# Tuning an antibody Fv against glutaredoxin, swap by swap

The target is glutaredoxin: MGIELYALDSCPYCEKVHDALSEAGVDYETQWVDALHSERNEVKRVSGQRGVPVLVDDDRGVTMSESENILRYVDQTLA

The starting binder is this antibody Fv: VH: QVQLVQSGAEVKKPGSSVKVSCKASGGTSALPLIHWVRQAPGQGLEYLGYIGTMRQNANYNEKFKGRVTITADKSTSTAYMELSSLRSEDTAVYYCARPSDFEDPLDLHYWGQGTMVTVSS VL: DVVMTQSPLSLPVTLGQPASISCRSSQSLLDDDGITYLYWFQQRPGQSPRRLIYKASNRDSGVPDRFSGSGSGTDFTLKISRVEAEDVGVYYCMQSYHYPPTFGQGTKLEIK

Numbering runs sequentially along each chain, not by an antibody scheme. Binder residues are marked heavy or light, and unmarked residues belong to the target. Every structure here, and every verdict on whether a swap helps or harms binding, is computed rather than measured.

## The site

The site centres on two largely looped stretches of the target, L8 to P12 and D34 to R40. At the start, heavy CDR-H2 hydrogen-bonds to D9, S10 and D34 and rests against W32. Heavy CDR-H3 spans both stretches, light CDR-L3 meets L36 and S38, and aspartates in light CDR-L1 pair with K44 and R50. Each round applies its swaps to the running best.

## Round 1: heavy E103D

With heavy E103D applied, binding is predicted to be maintained. This CDR-H3 swap shortens the side chain and keeps its charge. Neither version holds a stable contact with the target, and the starting design stays.

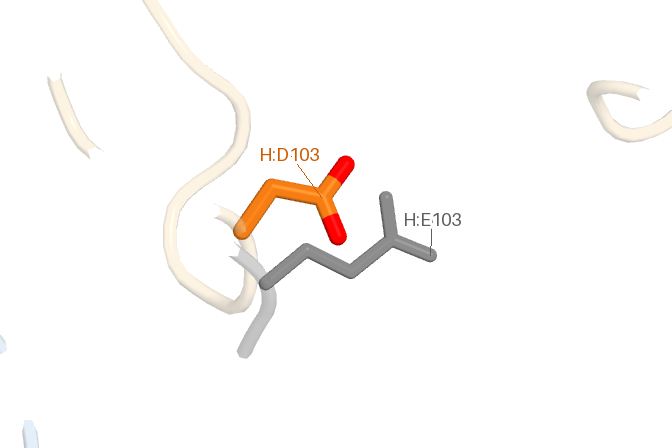
Heavy E103D is shown with the old side chain gray and the new one orange; target residues, blue in close-ups, are too distant to appear. Here and below, any dashes link polar atoms that lie close in one sampled model; some don't hold up in repeat predictions, and the text doesn't count them.

## Round 2: heavy P32R/D104R

Introducing heavy P32R/D104R increases predicted affinity. In CDR-H1, heavy P32 only grazes S10, whereas the arginine hydrogen-bonds to it, lies against S10 and P12, and forms a salt bridge with E15. In CDR-H3, heavy R104 gives up the aspartate's hydrogen bond to H37 without a steady replacement.

The reach and charge of heavy R32 offer a plausible explanation, but neither swap is tested alone. Both carry forward.

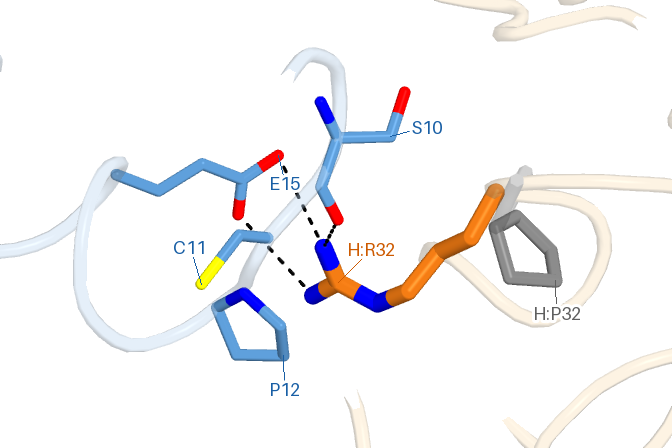
Heavy P32R is shown with target S10, C11, P12 and E15.

## Round 3: light Y99F

For light Y99F, the prediction is an improvement over the running best, and the swap is kept. Both rings sit against L36 from CDR-L3, and shedding the hydroxyl may suit that nonpolar neighbour. Contacts also appear elsewhere: heavy M54 with H18, heavy R104 with H37, and a backbone hydrogen bond from heavy E103 to R40.

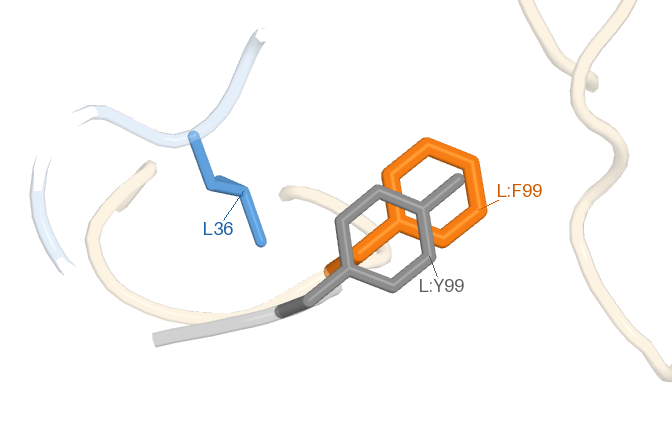
Light Y99F is shown with target L36.

## Round 4: light D33Y

The light D33Y variant's affinity is estimated to be far lower than that of the running best. The CDR-L1 aspartate forms a salt bridge with K44, which a bulky, neutral tyrosine cannot reproduce. That loss may matter, though the variant cannot be placed reliably on the target. The aspartate stays.

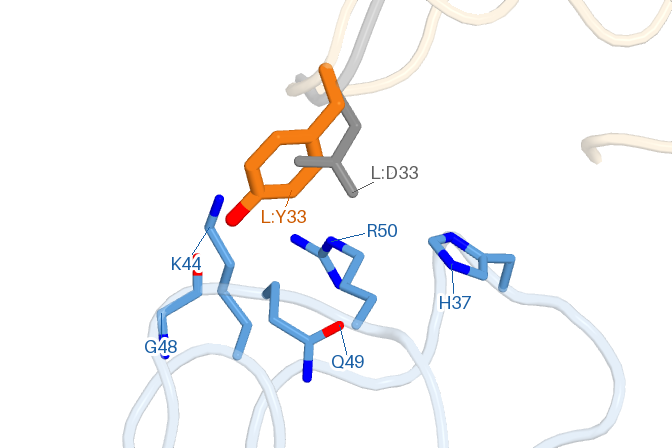
Light D33Y is laid onto the earlier design's pose, beside target H37, K44, G48, Q49 and R50.

## Round 5: heavy R55H

With heavy R55H in place, binding is expected to be enhanced. The CDR-H2 histidine keeps the arginine's packing against D9 and W32, adding a backbone hydrogen bond to D9 and a hydrogen bond to E15. Heavy Y50 gains hydrogen bonds to D34 and A35, while heavy R32 loses its salt bridge. The compact ring may let the loop settle better, and it carries forward.

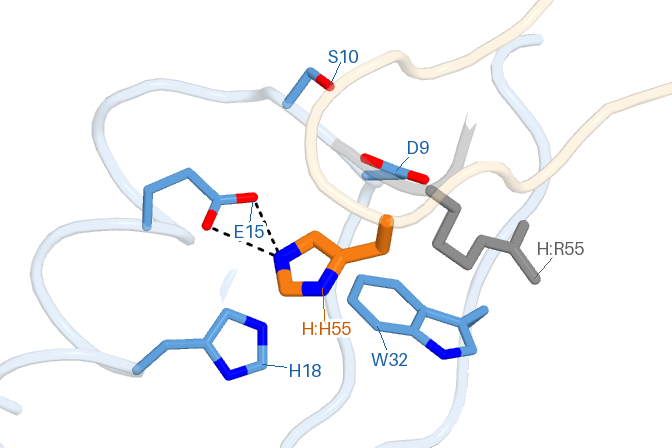
Heavy R55H is shown with target D9, S10, E15, H18 and W32.

## Round 6: heavy Y50M/M54H

Introducing heavy Y50M/M54H sharply decreases predicted affinity. Before these CDR-H2 swaps, heavy Y50 hydrogen-bonds to D34 and the A35 backbone, and heavy M54 lies against S10 and E15. Methionine lacks the tyrosine's hydroxyl, but with no dependable model of the complex, the cause stays open. Both swaps are dropped.

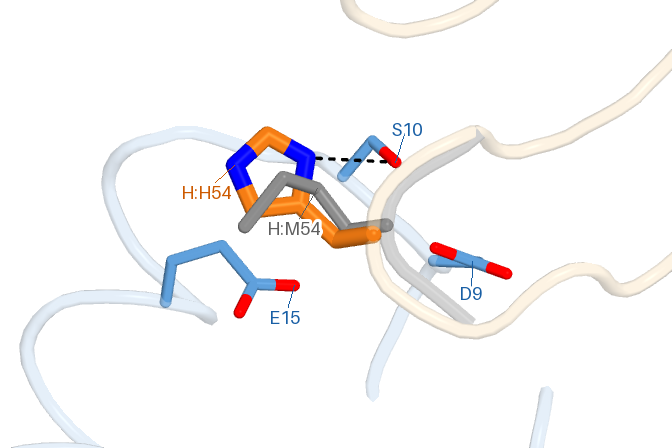
Heavy M54H is shown with target D9, S10 and E15.

## Round 7: heavy L33W/N57T

For heavy L33W/N57T, the prediction is a steep decline from the running best. In CDR-H1, leucine touches only L8, while tryptophan spreads across L8 to C11. In CDR-H2, threonine keeps the asparagine's hydrogen bonds to D9 but loses W32. Heavy Y50 also loses its bond to D34.

The added contacts may come at the cost of better ones. Neither swap is kept.

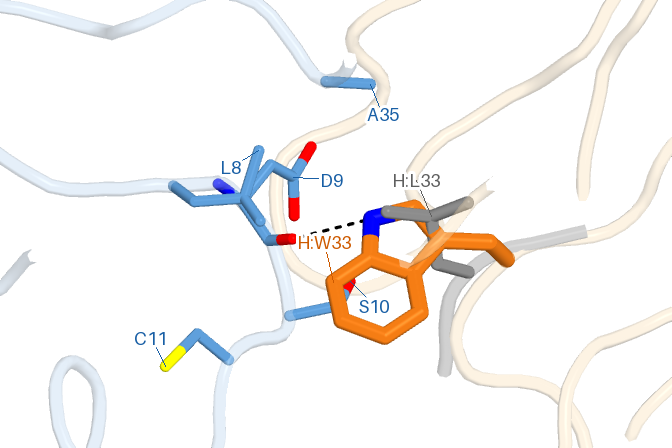
Heavy L33W is shown with target L8, D9, S10, C11 and A35.

## Round 8: heavy M54E/E103D

The heavy M54E/E103D variant's affinity is estimated to be higher than that of the running best, so both swaps carry forward. Heavy E54 retains the methionine's backbone bonds to D9 and S10 and its packing, yet brings a negative charge near E15. Heavy D103 loses only a glancing touch on H37.

The contacts do not explain the gain. Heavy E103D alone is neutral in round 1, which points toward heavy M54E, although the surrounding design has since changed.

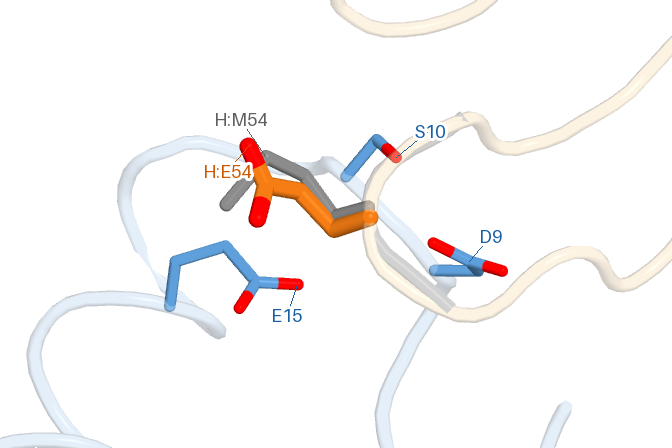
Heavy M54E is shown with target D9, S10 and E15.

## Round 9: heavy T53N/H55N

With heavy T53N/H55N applied, binding is predicted to be greatly reduced. Heavy T53 makes a backbone bond to S10, and heavy H55 engages D9, E15 and W32. Asparagines may fit this part of CDR-H2 poorly, but the variant's placement is too uncertain to tell. The pair is discarded.

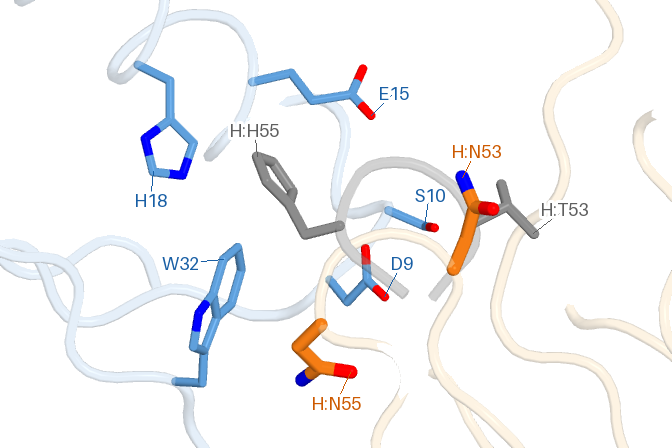
Heavy T53N/H55N is shown with target D9, S10, E15, H18 and W32.

## Round 10: heavy G52Y

Introducing heavy G52Y greatly decreases computed affinity. The CDR-H2 glycine just brushes D9 and S10, and the tyrosine variant yields no trustworthy pose. There may be no room for a ring, or the loop may need glycine's backbone freedom. Glycine stays.

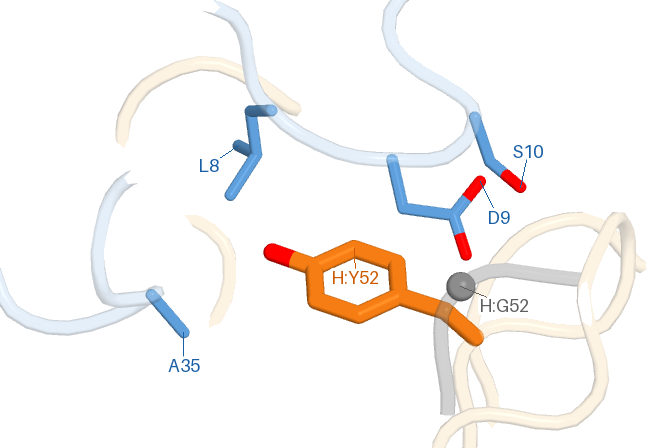
Heavy G52Y is shown with target L8, D9, S10 and A35.

## Round 11: heavy L33I/Y50I

For heavy L33I/Y50I, the modelled result is a decline from the running best. Heavy I33 meets S10 instead of L8. Heavy I50 loses the tyrosine's hydrogen bonds and scarcely reaches A35, and heavy N59 also lets go of D34. A new salt bridge between heavy D103 and R40 apparently fails to compensate, and the swaps are dropped.

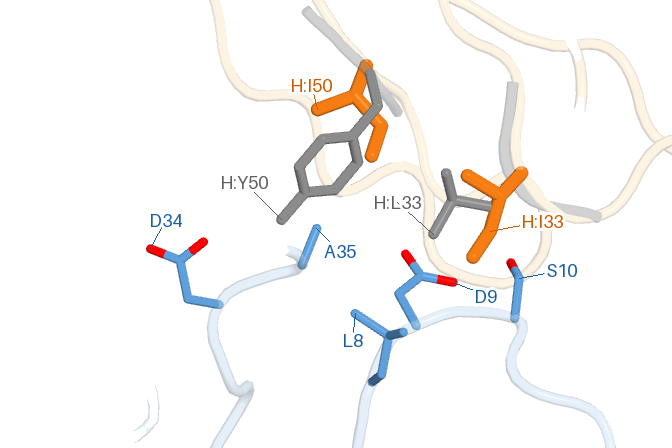
Heavy L33I/Y50I is shown with target L8, D9, S10, D34 and A35.

## Round 12: heavy E54S/light Y97L

The affinity of the heavy E54S/light Y97L variant is estimated to be lower than that of the running best. Serine keeps the backbone bonds and adds a hydrogen bond to S10, but no longer rests against E15. In CDR-L3, leucine preserves the tyrosine's contacts with S38. The smaller side chains may cover the target less well, though the contacts give no clear cause. Neither is kept.

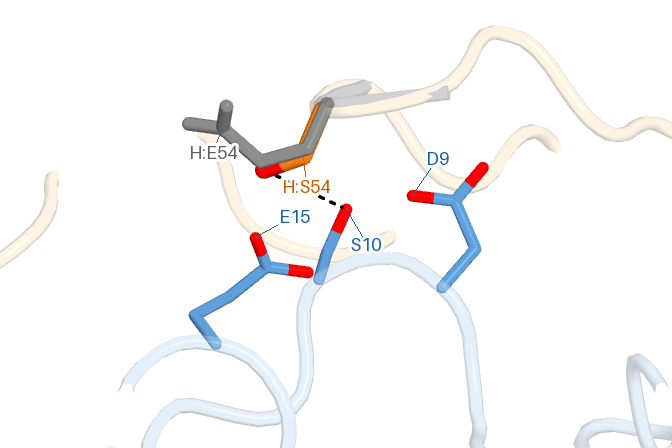
Heavy E54S is shown with target D9, S10 and E15.

## Round 13: heavy Y50R/light D31N

With heavy Y50R/light D31N applied, binding is expected to be much weaker. Arginine trades the tyrosine's hydrogen bonds for a salt bridge with D34, and heavy N59 loses its own bond there. In CDR-L1, light N31 reaches H37, where the aspartate has no lasting contact. Charge pairing may be a poor substitute for the hydrogen bonds around D34. The running best stands.

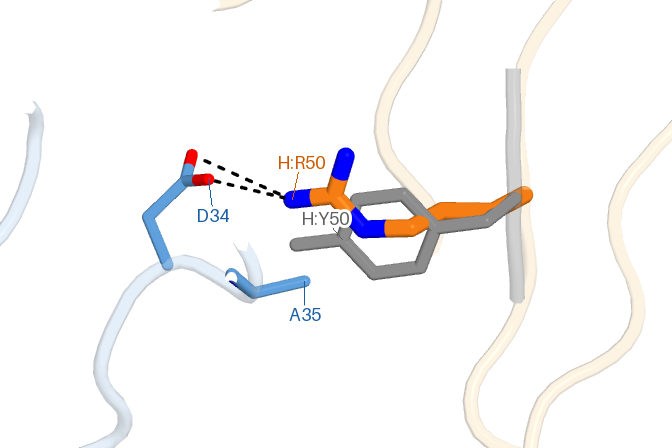
Heavy Y50R is shown with target D34 and A35.

## Round 14: heavy Q56Y/light H98Y

Introducing heavy Q56Y/light H98Y decreases predicted affinity. Heavy Y56 in CDR-H2 keeps the glutamine's backbone bond to D9, and light Y98 in CDR-L3 skims L36 and S38 just as histidine does. These unchanged contacts leave the decline unexplained, and both swaps are set aside.

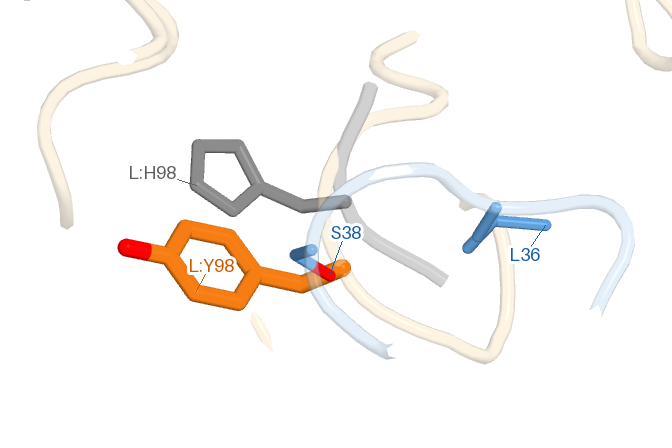
Light H98Y is shown with target L36 and S38.

## Round 15: light D31L/H98Q

For light D31L/H98Q, the prediction is an improvement over the running best. Light L31 nestles against H37, S38 and R50, which the aspartate does not steadily engage. Light Q98 remains at the fringe of L36 and S38, and light Y97 loses its packing on S38. Leucine plausibly fills unused space, though its effect is not isolated. Both swaps carry forward.

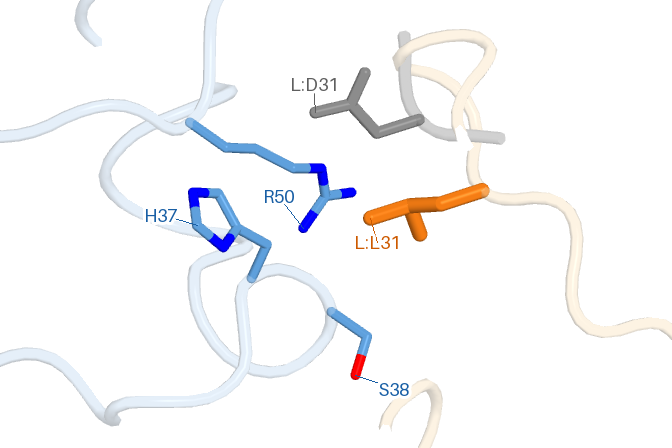
Light D31L is shown with target H37, S38 and R50.

## Round 16: heavy Y50R/N57E

The heavy Y50R/N57E variant's affinity is estimated to be far below that of the running best. Heavy R50 again replaces hydrogen bonds with a salt bridge to D34. Heavy E57 exchanges the asparagine's side-chain bond to D9 for one to W32, and puts an acid beside the acidic D9. Either change could be costly, and neither is kept.

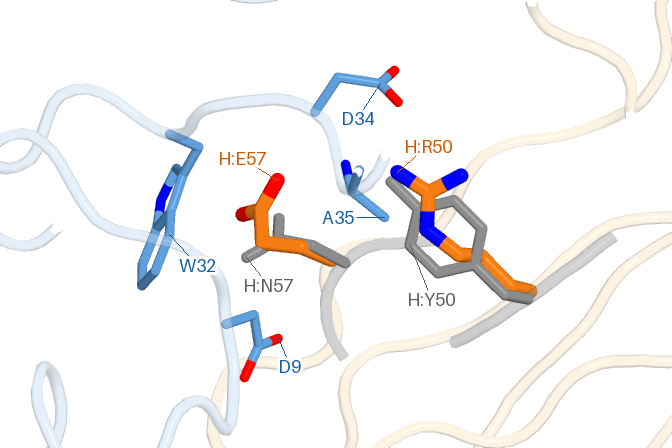
Heavy Y50R/N57E is shown with target D9, W32, D34 and A35.

## Round 17: heavy Y50A/light S96D

With heavy Y50A/light S96D applied, binding is predicted to fall steeply. Alanine loses the tyrosine's contacts with D34 and A35, and heavy L106 also leaves A35. In CDR-L3, light D96 only grazes L36, as serine does. A cavity left by the ring, or a charge near that leucine, could be responsible. The pair is dropped.

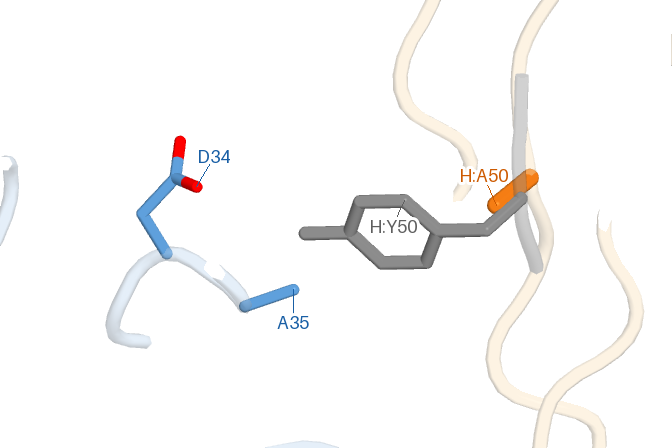
Heavy Y50A is shown with target D34 and A35.

## The resulting design

The overall best comes from round 15 and carries heavy P32R/M54E/R55H/E103D/D104R and light D31L/H98Q/Y99F. It is predicted to bind far better than the start, with a confidently modelled interface.

Its sequence is: VH: QVQLVQSGAEVKKPGSSVKVSCKASGGTSALRLIHWVRQAPGQGLEYLGYIGTEHQNANYNEKFKGRVTITADKSTSTAYMELSSLRSEDTAVYYCARPSDFDRPLDLHYWGQGTMVTVSS VL: DVVMTQSPLSLPVTLGQPASISCRSSQSLLLDDGITYLYWFQQRPGQSPRRLIYKASNRDSGVPDRFSGSGSGTDFTLKISRVEAEDVGVYYCMQSYQFPPTFGQGTKLEIK

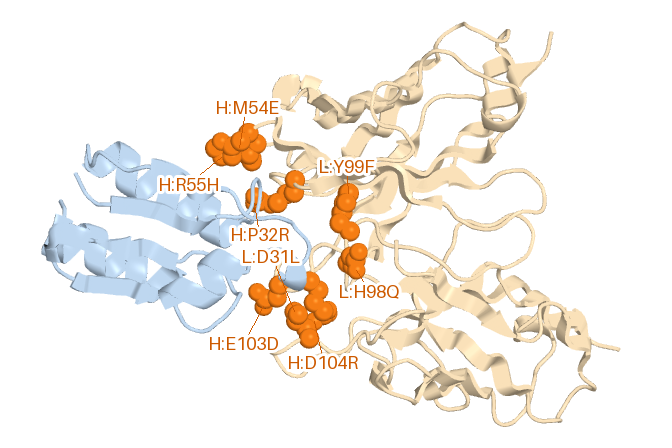
The whole complex is shown with the target pale blue, the binder pale orange and the changed side chains as orange spheres.

## What this target wants

The predictions favor a CDR-H2 whose backbone, from heavy T53 to heavy N57, hydrogen-bonds to D9 and S10. They prefer glycine at heavy 52, histidine at heavy 55 against W32 and E15, and, less explicably, glutamate at heavy 54. Nearby, the favored design has arginine at heavy 32 on S10 and P12, and leucine at heavy 33 on L8.

Along the second stretch, heavy Y50 and heavy N59 supply neutral hydrogen-bond partners for D34. Nonpolar side chains at heavy 105, heavy 106, light 99 and light 31 cover A35 to S38, while acidic light D32 pairs with K44 and R50.

The predictions disfavor bulk at heavy 52, tyrosine in place of light D33, and possibly a large ring at heavy 33. Every variant lacking heavy Y50 also fares worse, even with a new salt bridge, although each carries a second swap. On this site, they favor preserving the hydrogen bonds around D9, S10 and D34 over simply adding contacts.